# Refining a minibinder against an aminopeptidase N C-terminal domain

Target, from a gammaproteobacterial protein containing this domain: YSDEELAFLIQHETNGFNQWQATQTLLERILLEDNSADTYIQAIQSTLPELVGSDPLLASRLFDVPTEGYLGSRIDQNYAPADIHVKREALLNRLAQELGSFWKDT

Starting binder, 94 residues: SNDDIDFVFDNFSRLFPLAGNDGSDELFEQVREFVQRIKKIVKKKKDVSDEIKELAEEVDELLAELEEAVDDEDKDEVMNLLIRLFALLFALLQ

In silico complex, binder last:
């Protein structure tokens, strides 16, 4: 599935496991494949207002960024733990900004 | 509960810059203080309704995980748990 197809699943899928799994696939691409976080962030922004009211536990899980240990286990060779750490920290900081903006606007 | 909402937001905004710094001991100390204050807020919510009580109990579980991550000095887990906690608290404090 493309990044856009995965974002569509996050926004429109009725099965929470499938929504969570789509987020995990996008997050792996962001952290391991140099993909932009924009598609994932936009999908979260689109679905979060409704999801916080209807299924807050799932809403929380959409922010569940994979651990560095898990990400290291997914890489064949050329593992660069410092690069993954930097990318993961940057993503978490961006998620904090977006969630803070969402909360301020609501 | 507007005061509780503002408190949570202000502390979340403060804690994440600490996570980006070399001062991990300050981060862990501040997170411990934050957890204790959130426990007090959550306790007040358990008598509101069965739905709110269930959400508050999930927040309590996340707080316990956060305390464990702080005790383990696991900065990456602390950062992830804070984001998840903030999302749950937004729902709880509506």
């Amino acid at each position: 599935y493309s990044d856009e197809e995965l974002a569509f699943l996050i926004q429109h899928e009725t099965n929470g496991f499938n929504q969570w799994q789509a987020t995990q696939t996008l997050l792996e691409r962001i952290l391991l494949e140099d993909n932009s976080a924009d598609t994932y962030i936009q999908a979260i922004q689109s679905t979060l207002p409704e999801l916080v009211g209807s299924d807050p536990l799932l809403a929380s899980r959409l922010f569940d960024v994979p651990t560095e240990g898990y990400l290291g286990s997914r890489i064949d060779q050329n593992y660069a733990p410092a690069d993954i750490h930097v990318k993961r920290e940057a993503l978490l900081n961006r998620l904090a900004q977006e969630l803070g903006s969402f909360w301020k606007d609501t | 509960s507007n005061d509780d909402i503002d408190f949570v937001f202000d502390n979340f905004s403060r804690l994440f810059p600490l996570a980006g710094n070399d001062g991990s001991d300050e981060l862990f100390e501040q997170v411990r203080e934050f957890v204790q204050r959130i426990k007090k807020i959550v306790k007040k919510k358990k008598d509101v309704s069965d739905e709110i009580k269930e959400l508050a109990e999930e927040v309590d579980e996340l707080l316990a995980e956060l305390e464990e991550a702080v005790d383990d000095e696991d900065k990456d887990e602390v950062m992830n748990l804070l984001i998840r906690l903030f999302a749950l608290l937004f729902a709880l404090l509506q």

The site is mostly helical. Target residues F63, L92, A96, L99 and W103 form a hydrophobic surface, with P56 and L57 to one side and acidic D64, E68 and E89 nearby. The binder meets it with helices 1, 3 and 4.

All structures and binding effects here come from computer prediction, not experiment. Each step changes the parent, the best binder so far.

## Step 1: S13E, E51K and E67K

Scoring these changes suggests much better binding, and the variant becomes the parent. In helix 3, E51 has no lasting target contact, whereas K51 hydrogen-bonds to the target's G53 backbone and rests against its P56. Positions 13 and 67 stay out of contact. The lysine is the likeliest contributor, although it is not tested alone.

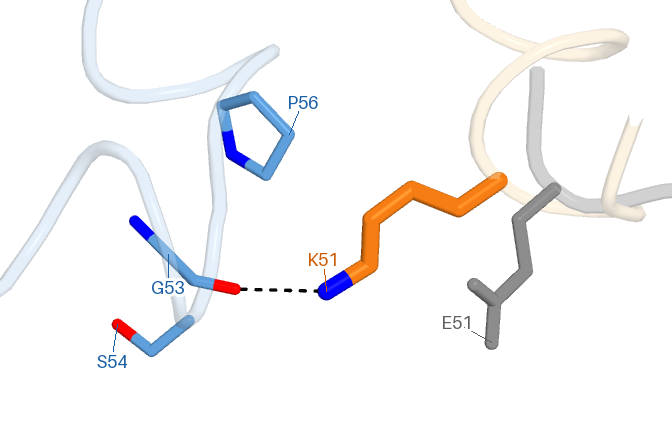
E51K near target G53, S54 and P56, with the old side chain gray, the new one orange and target residues blue. Each close-up shows one of several predicted models, with close polar atoms joined by dashes; the discussion ignores those that don't recur across predictions.

## Step 2: I5L, K75R and F90I

With these changes, affinity will probably fall sharply. Position 5 in helix 1 lets go of target W103 and K104. In helix 4, position 75 loses its salt bridge to target E89, and the smaller I90 keeps target W103 but not L99. Even substitutions within a chemical class can cost contacts.

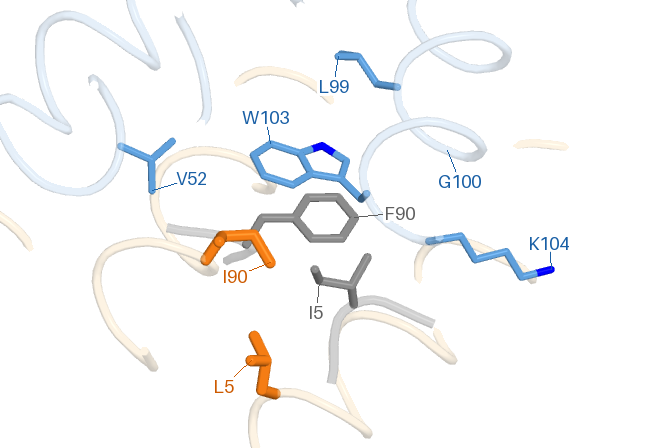
F90I and I5L near target V52, L99, W103 and K104.

## Step 3: E58Q and R84H

Introduced into the parent, this pair produces a large predicted loss in binding. The parent's E58 touches target L57, while R84 in helix 4 forms a salt bridge with target D64. A shorter, mostly neutral histidine would replace that bridge poorly, but the variant cannot be placed reliably enough to check.

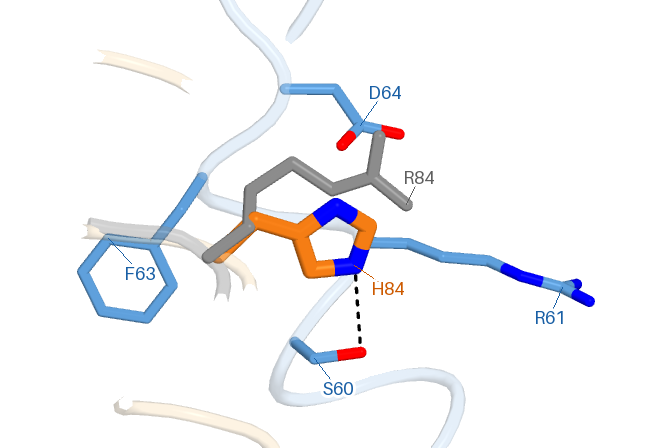
R84H near target S60, R61, F63 and D64.

## Step 4: F16L

Modelling F16L suggests much poorer binding. This helix 1 position touches target A96 either way, while binder K75 loses its salt bridge to target E89. The larger ring may fill the space better or help brace the binder's helices.

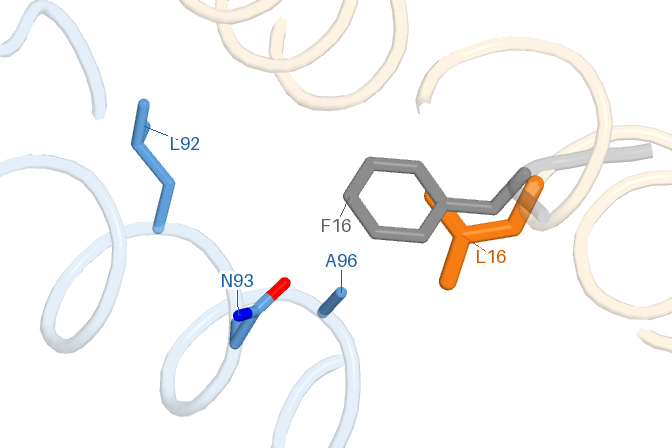
F16L near target L92, N93 and A96.

## Step 5: E58F and R84E

With this pair, affinity is expected to decrease. F58 simply retains the contact with target L57. E84 hydrogen-bonds to the backbone of target D64, but replaces a salt bridge with two neighboring negative charges, a plausible source of the loss.

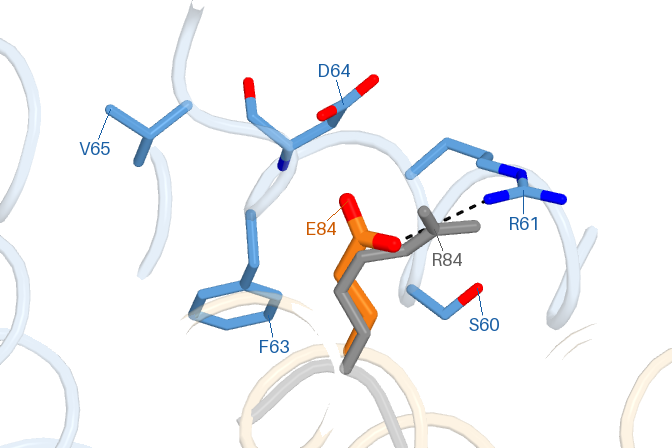
R84E near target S60, F63, D64 and V65.

## Step 6: Q94Y

Placed in the parent, Q94Y lowers predicted binding. The binder's last residue keeps its contact with target V52 and now also reaches target G53 and T106, while binder F9 leaves target L99. The contacts offer no clear explanation, but touching more of the target is evidently not enough.

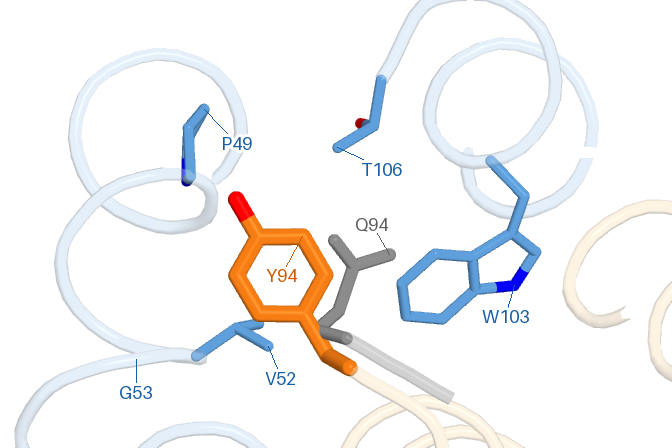
Q94Y near target V52, G53 and T106.

## Step 7: L55I

Scoring L55I points to much weaker binding. In helix 3, leucine spans target P56 and L57, whereas isoleucine reaches only the proline. The binder shifts, and helix 1 loses contacts with target L99, G100 and W103. Branching closer to the backbone seems to disturb how the whole binder sits.

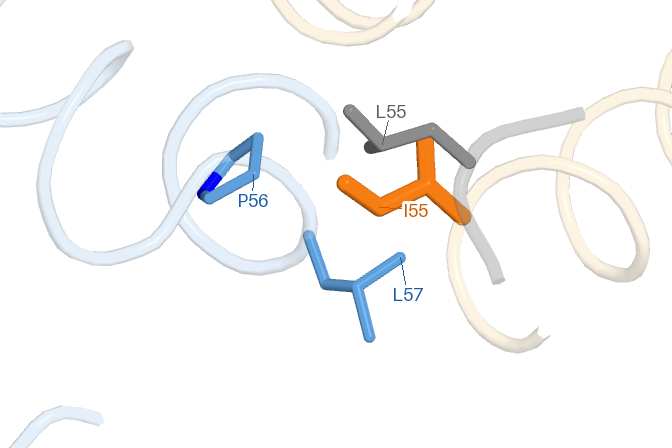
L55I beside target P56 and L57.

## Step 8: F9D, F12Y and R84A

After these changes, affinity will probably drop steeply. The parent's F9 and F12 cover target A96, L99 and G100. No dependable bound structure emerges for the variant, but putting an acid against this nonpolar patch and removing the arginine paired with target D64 could both hurt.

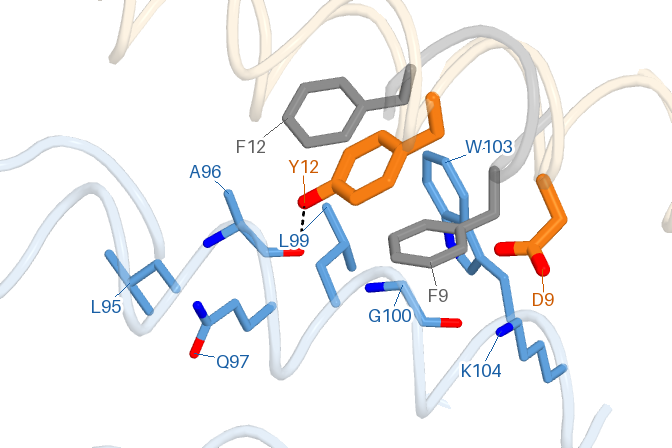
F12Y and F9D near target A96, L99, G100 and W103.

## Step 9: D6Q, D76M and L88R

Together these produce a large loss in computed binding. In the parent, D6 pairs with target K104, D76 hydrogen-bonds to target H85, and L88 lies against target S60. The changes may sacrifice both polar links and bring a positive charge near target R61, though the variant's placement is too uncertain to tell.

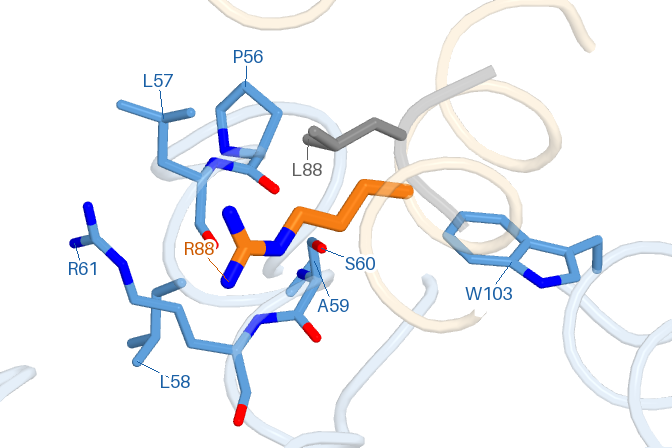
L88R, laid onto the parent's pose, near target L57, S60 and R61.

## Step 10: F9L and M79I

Modelling this pair suggests far poorer binding. Position 9 trades target L99 and G100 for W103. In helix 4, I79 still touches target L92, but binder K75 and N80 lose their polar links to target E89 and V65. Both helices appear to fit less well.

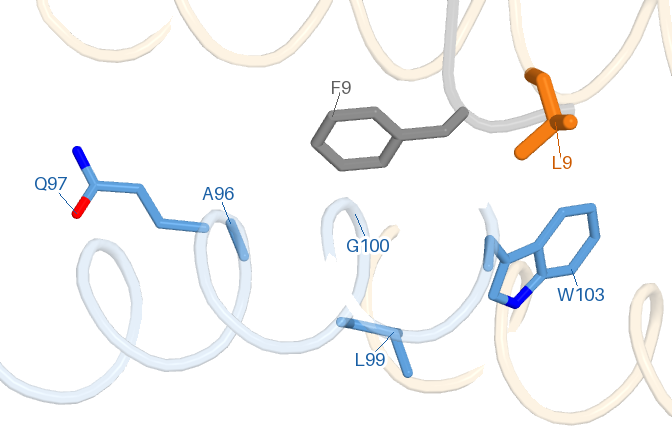
F9L near target L99, G100 and W103.

## Step 11: D76N and A87I

With these helix 4 changes, affinity is predicted to increase, and both are carried forward. D76 sits close to the target's acidic E68 and E89. Neutral N76 presumably relieves that repulsion while keeping the hydrogen bond to target H85, and it settles against target E89 and L92. Position 87 gains target A59 and L99 but loses W103. Either change could supply the gain.

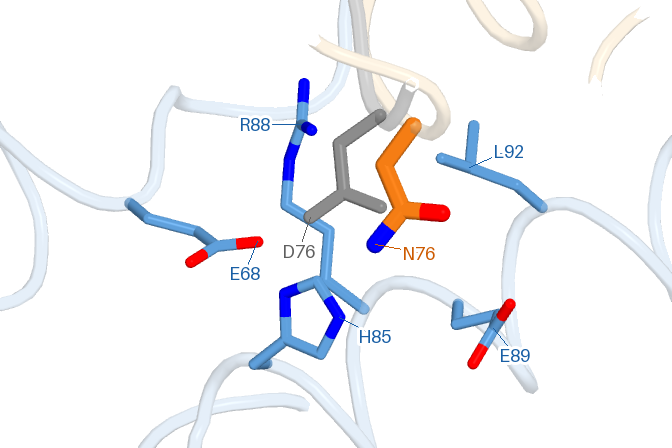
D76N near target E68, H85, E89 and L92.

## Step 12: F12L and N76Y

Introduced into the new parent, these cause a large predicted loss in binding. Position 12 moves from target A96 to L99, and position 76 switches its hydrogen bond from target H85 to E89. Binder N80 loses hold of target V65, perhaps because the bulky tyrosine displaces this part of helix 4.

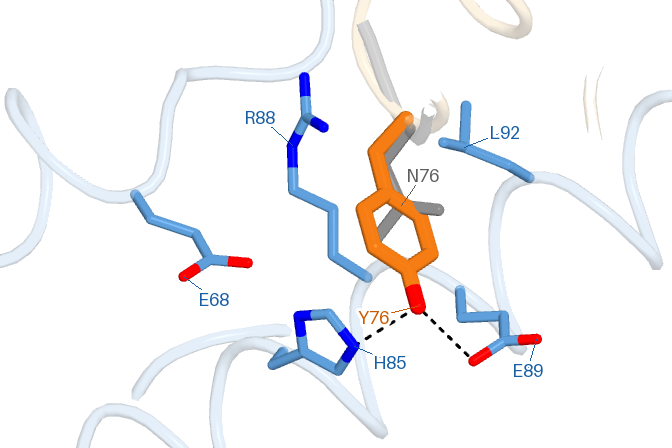
N76Y near target H85, E89 and L92.

## Step 13: I87T

Scoring I87T suggests better binding, making this the parent. Threonine keeps the contacts with target A59, S60 and F63, gives up L99, and adds a hydrogen bond to target W103. Binder F9 and F12 regain target L99. A small polar side chain probably suits this hydrophobic spot because its hydroxyl finds a partner.

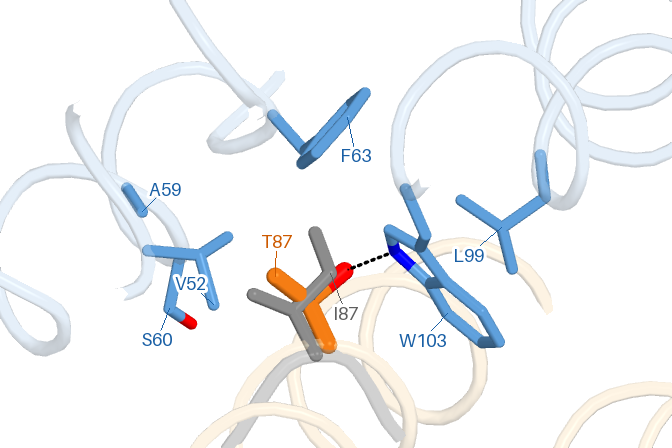
I87T among target A59, S60, F63, L99 and W103.

## Step 14: F9L and I83E

With this pair, affinity is expected to decline. L9 keeps target G100 but loses L99 and W103. In helix 4, position 83 loses target F63, and the glutamate hydrogen-bonds to the target's A96 backbone. That bond may not repay the cost of placing a charge beside target L92 and L95.

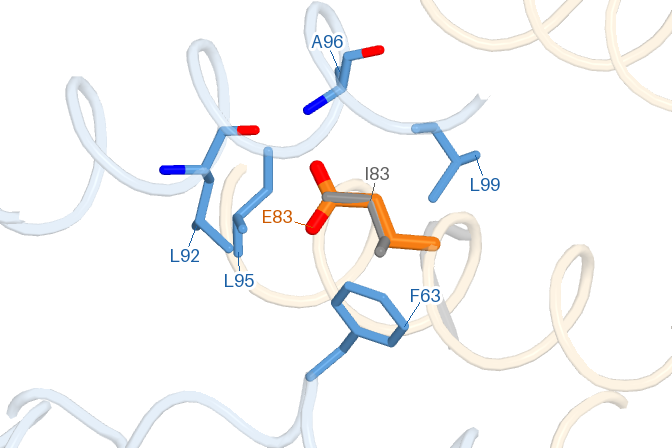
I83E among target F63, L92, L95 and A96.

## Step 15: N11S and L93V

Made in the parent, these changes reduce modelled binding. Neither position holds a target contact before or after, yet binder I5 loses target K104, and binder I83 loses target L95 and A96. The effect may be indirect, as serine and valine are both modest helix formers.

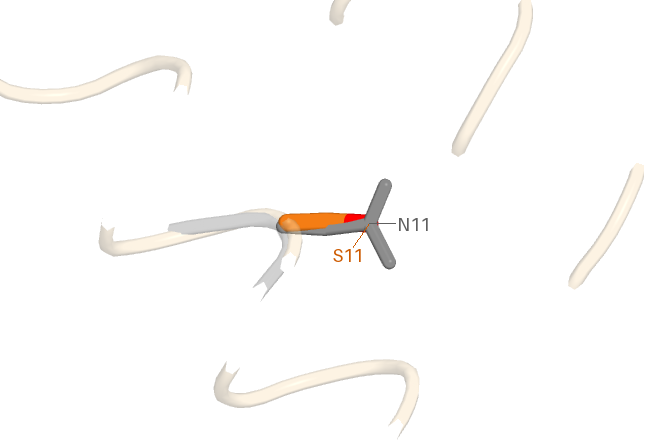
N11S, with no target residue close enough to draw.

## Step 16: N11S, E65Q and T87I

Modelling this set suggests poorer binding. Positions 11 and 65 remain out of contact. Isoleucine at 87 reaches target L48 and L99 but forfeits the hydrogen bond to target W103, while binder F9 leaves target L99 and G100. This agrees with the preference for threonine in step 13.

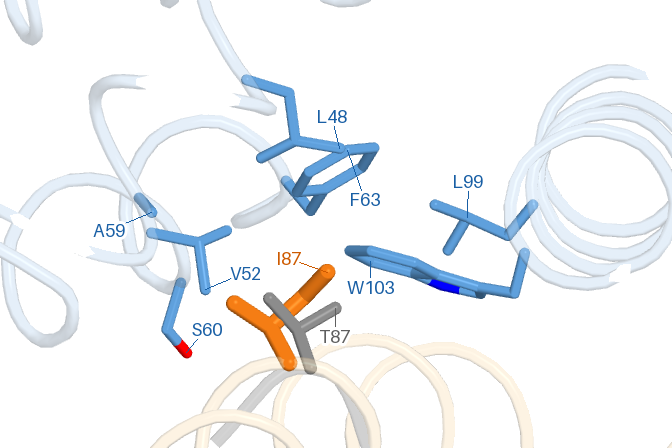
T87I among target L48, F63, L99 and W103.

## Step 17: E58K, N76H and N80H

After these changes, affinity is predicted to decrease. The parent's E58 now forms a salt bridge with target R61, which K58 turns into a meeting of like charges. Both histidines keep the asparagines' hydrogen-bond partners, so the charge reversal is a natural suspect, though their added bulk may also matter.

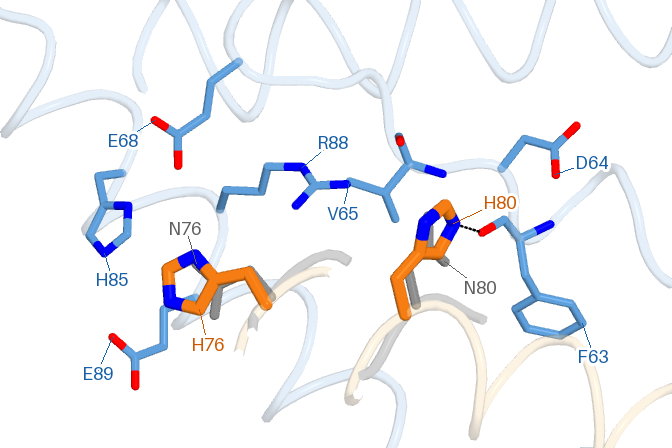
N80H and N76H near target F63, V65, H85 and E89.

## Step 18: M79I

Introduced alone, M79I produces a large loss in predicted binding. Methionine reaches target L92 and N93, whereas isoleucine keeps only the leucine, and helix 1 contacts rearrange. A long, flexible side chain seems to fit better here, which may also bear on step 10.

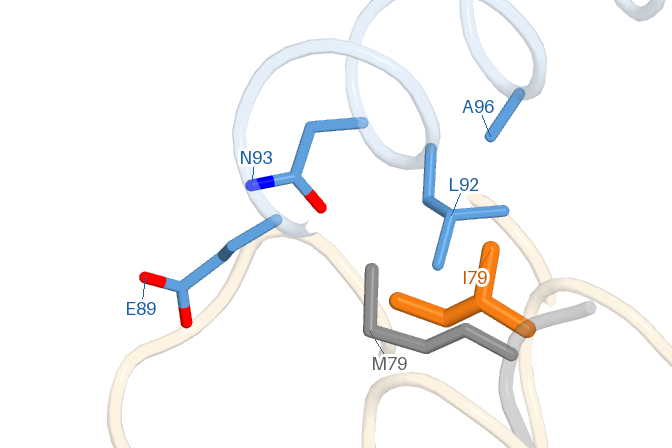
M79I near target L92, N93 and A96.

## The resulting design

The best design comes from step 13: SNDDIDFVFDNFERLFPLAGNDGSDELFEQVREFVQRIKKIVKKKKDVSDKIKELAEEVDELLAELKEAVDDEDKNEVMNLLIRLFTLLFALLQ

It carries S13E, E51K, E67K, D76N and A87T, and is predicted to bind far better than the starting binder, with a confidently modelled interface.

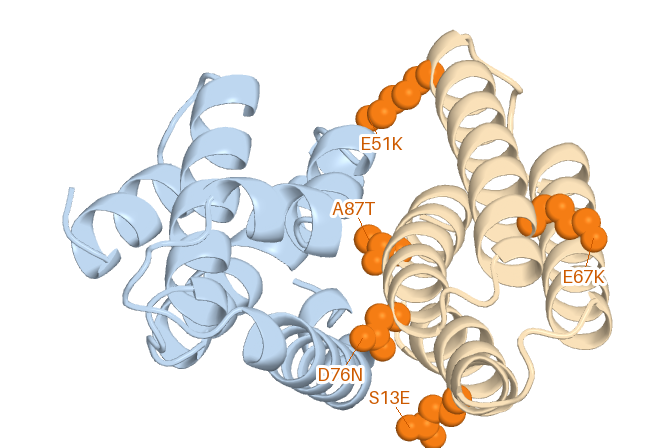
The final complex, with the target pale blue, the binder pale orange and side chains that differ from the start as orange spheres.

## What this target wants from a binder

The predictions favor a closely fitted hydrophobic center. Binder F9, F12, F16, M79 and I83 cover the target helix running through L92 and W103, binder F86 and F90 meet that tryptophan, and binder L55 spans target P56 and L57. Single changes support phenylalanine over leucine at 16, and leucine at 55, methionine at 79 and hydrogen-bonding threonine at 87 over isoleucine.

Around this center, the favored binder has K51 reaching the target backbone, small neutral amides at 76 and 80, E58 opposite target R61, and R84 opposite target D64. These preferences are less certain because they come from combined changes.

The predictions argue against trimming the helix 1 aromatics, putting charge into the hydrophobic center, facing target charges with like charges, and adding bulk merely to gain contacts.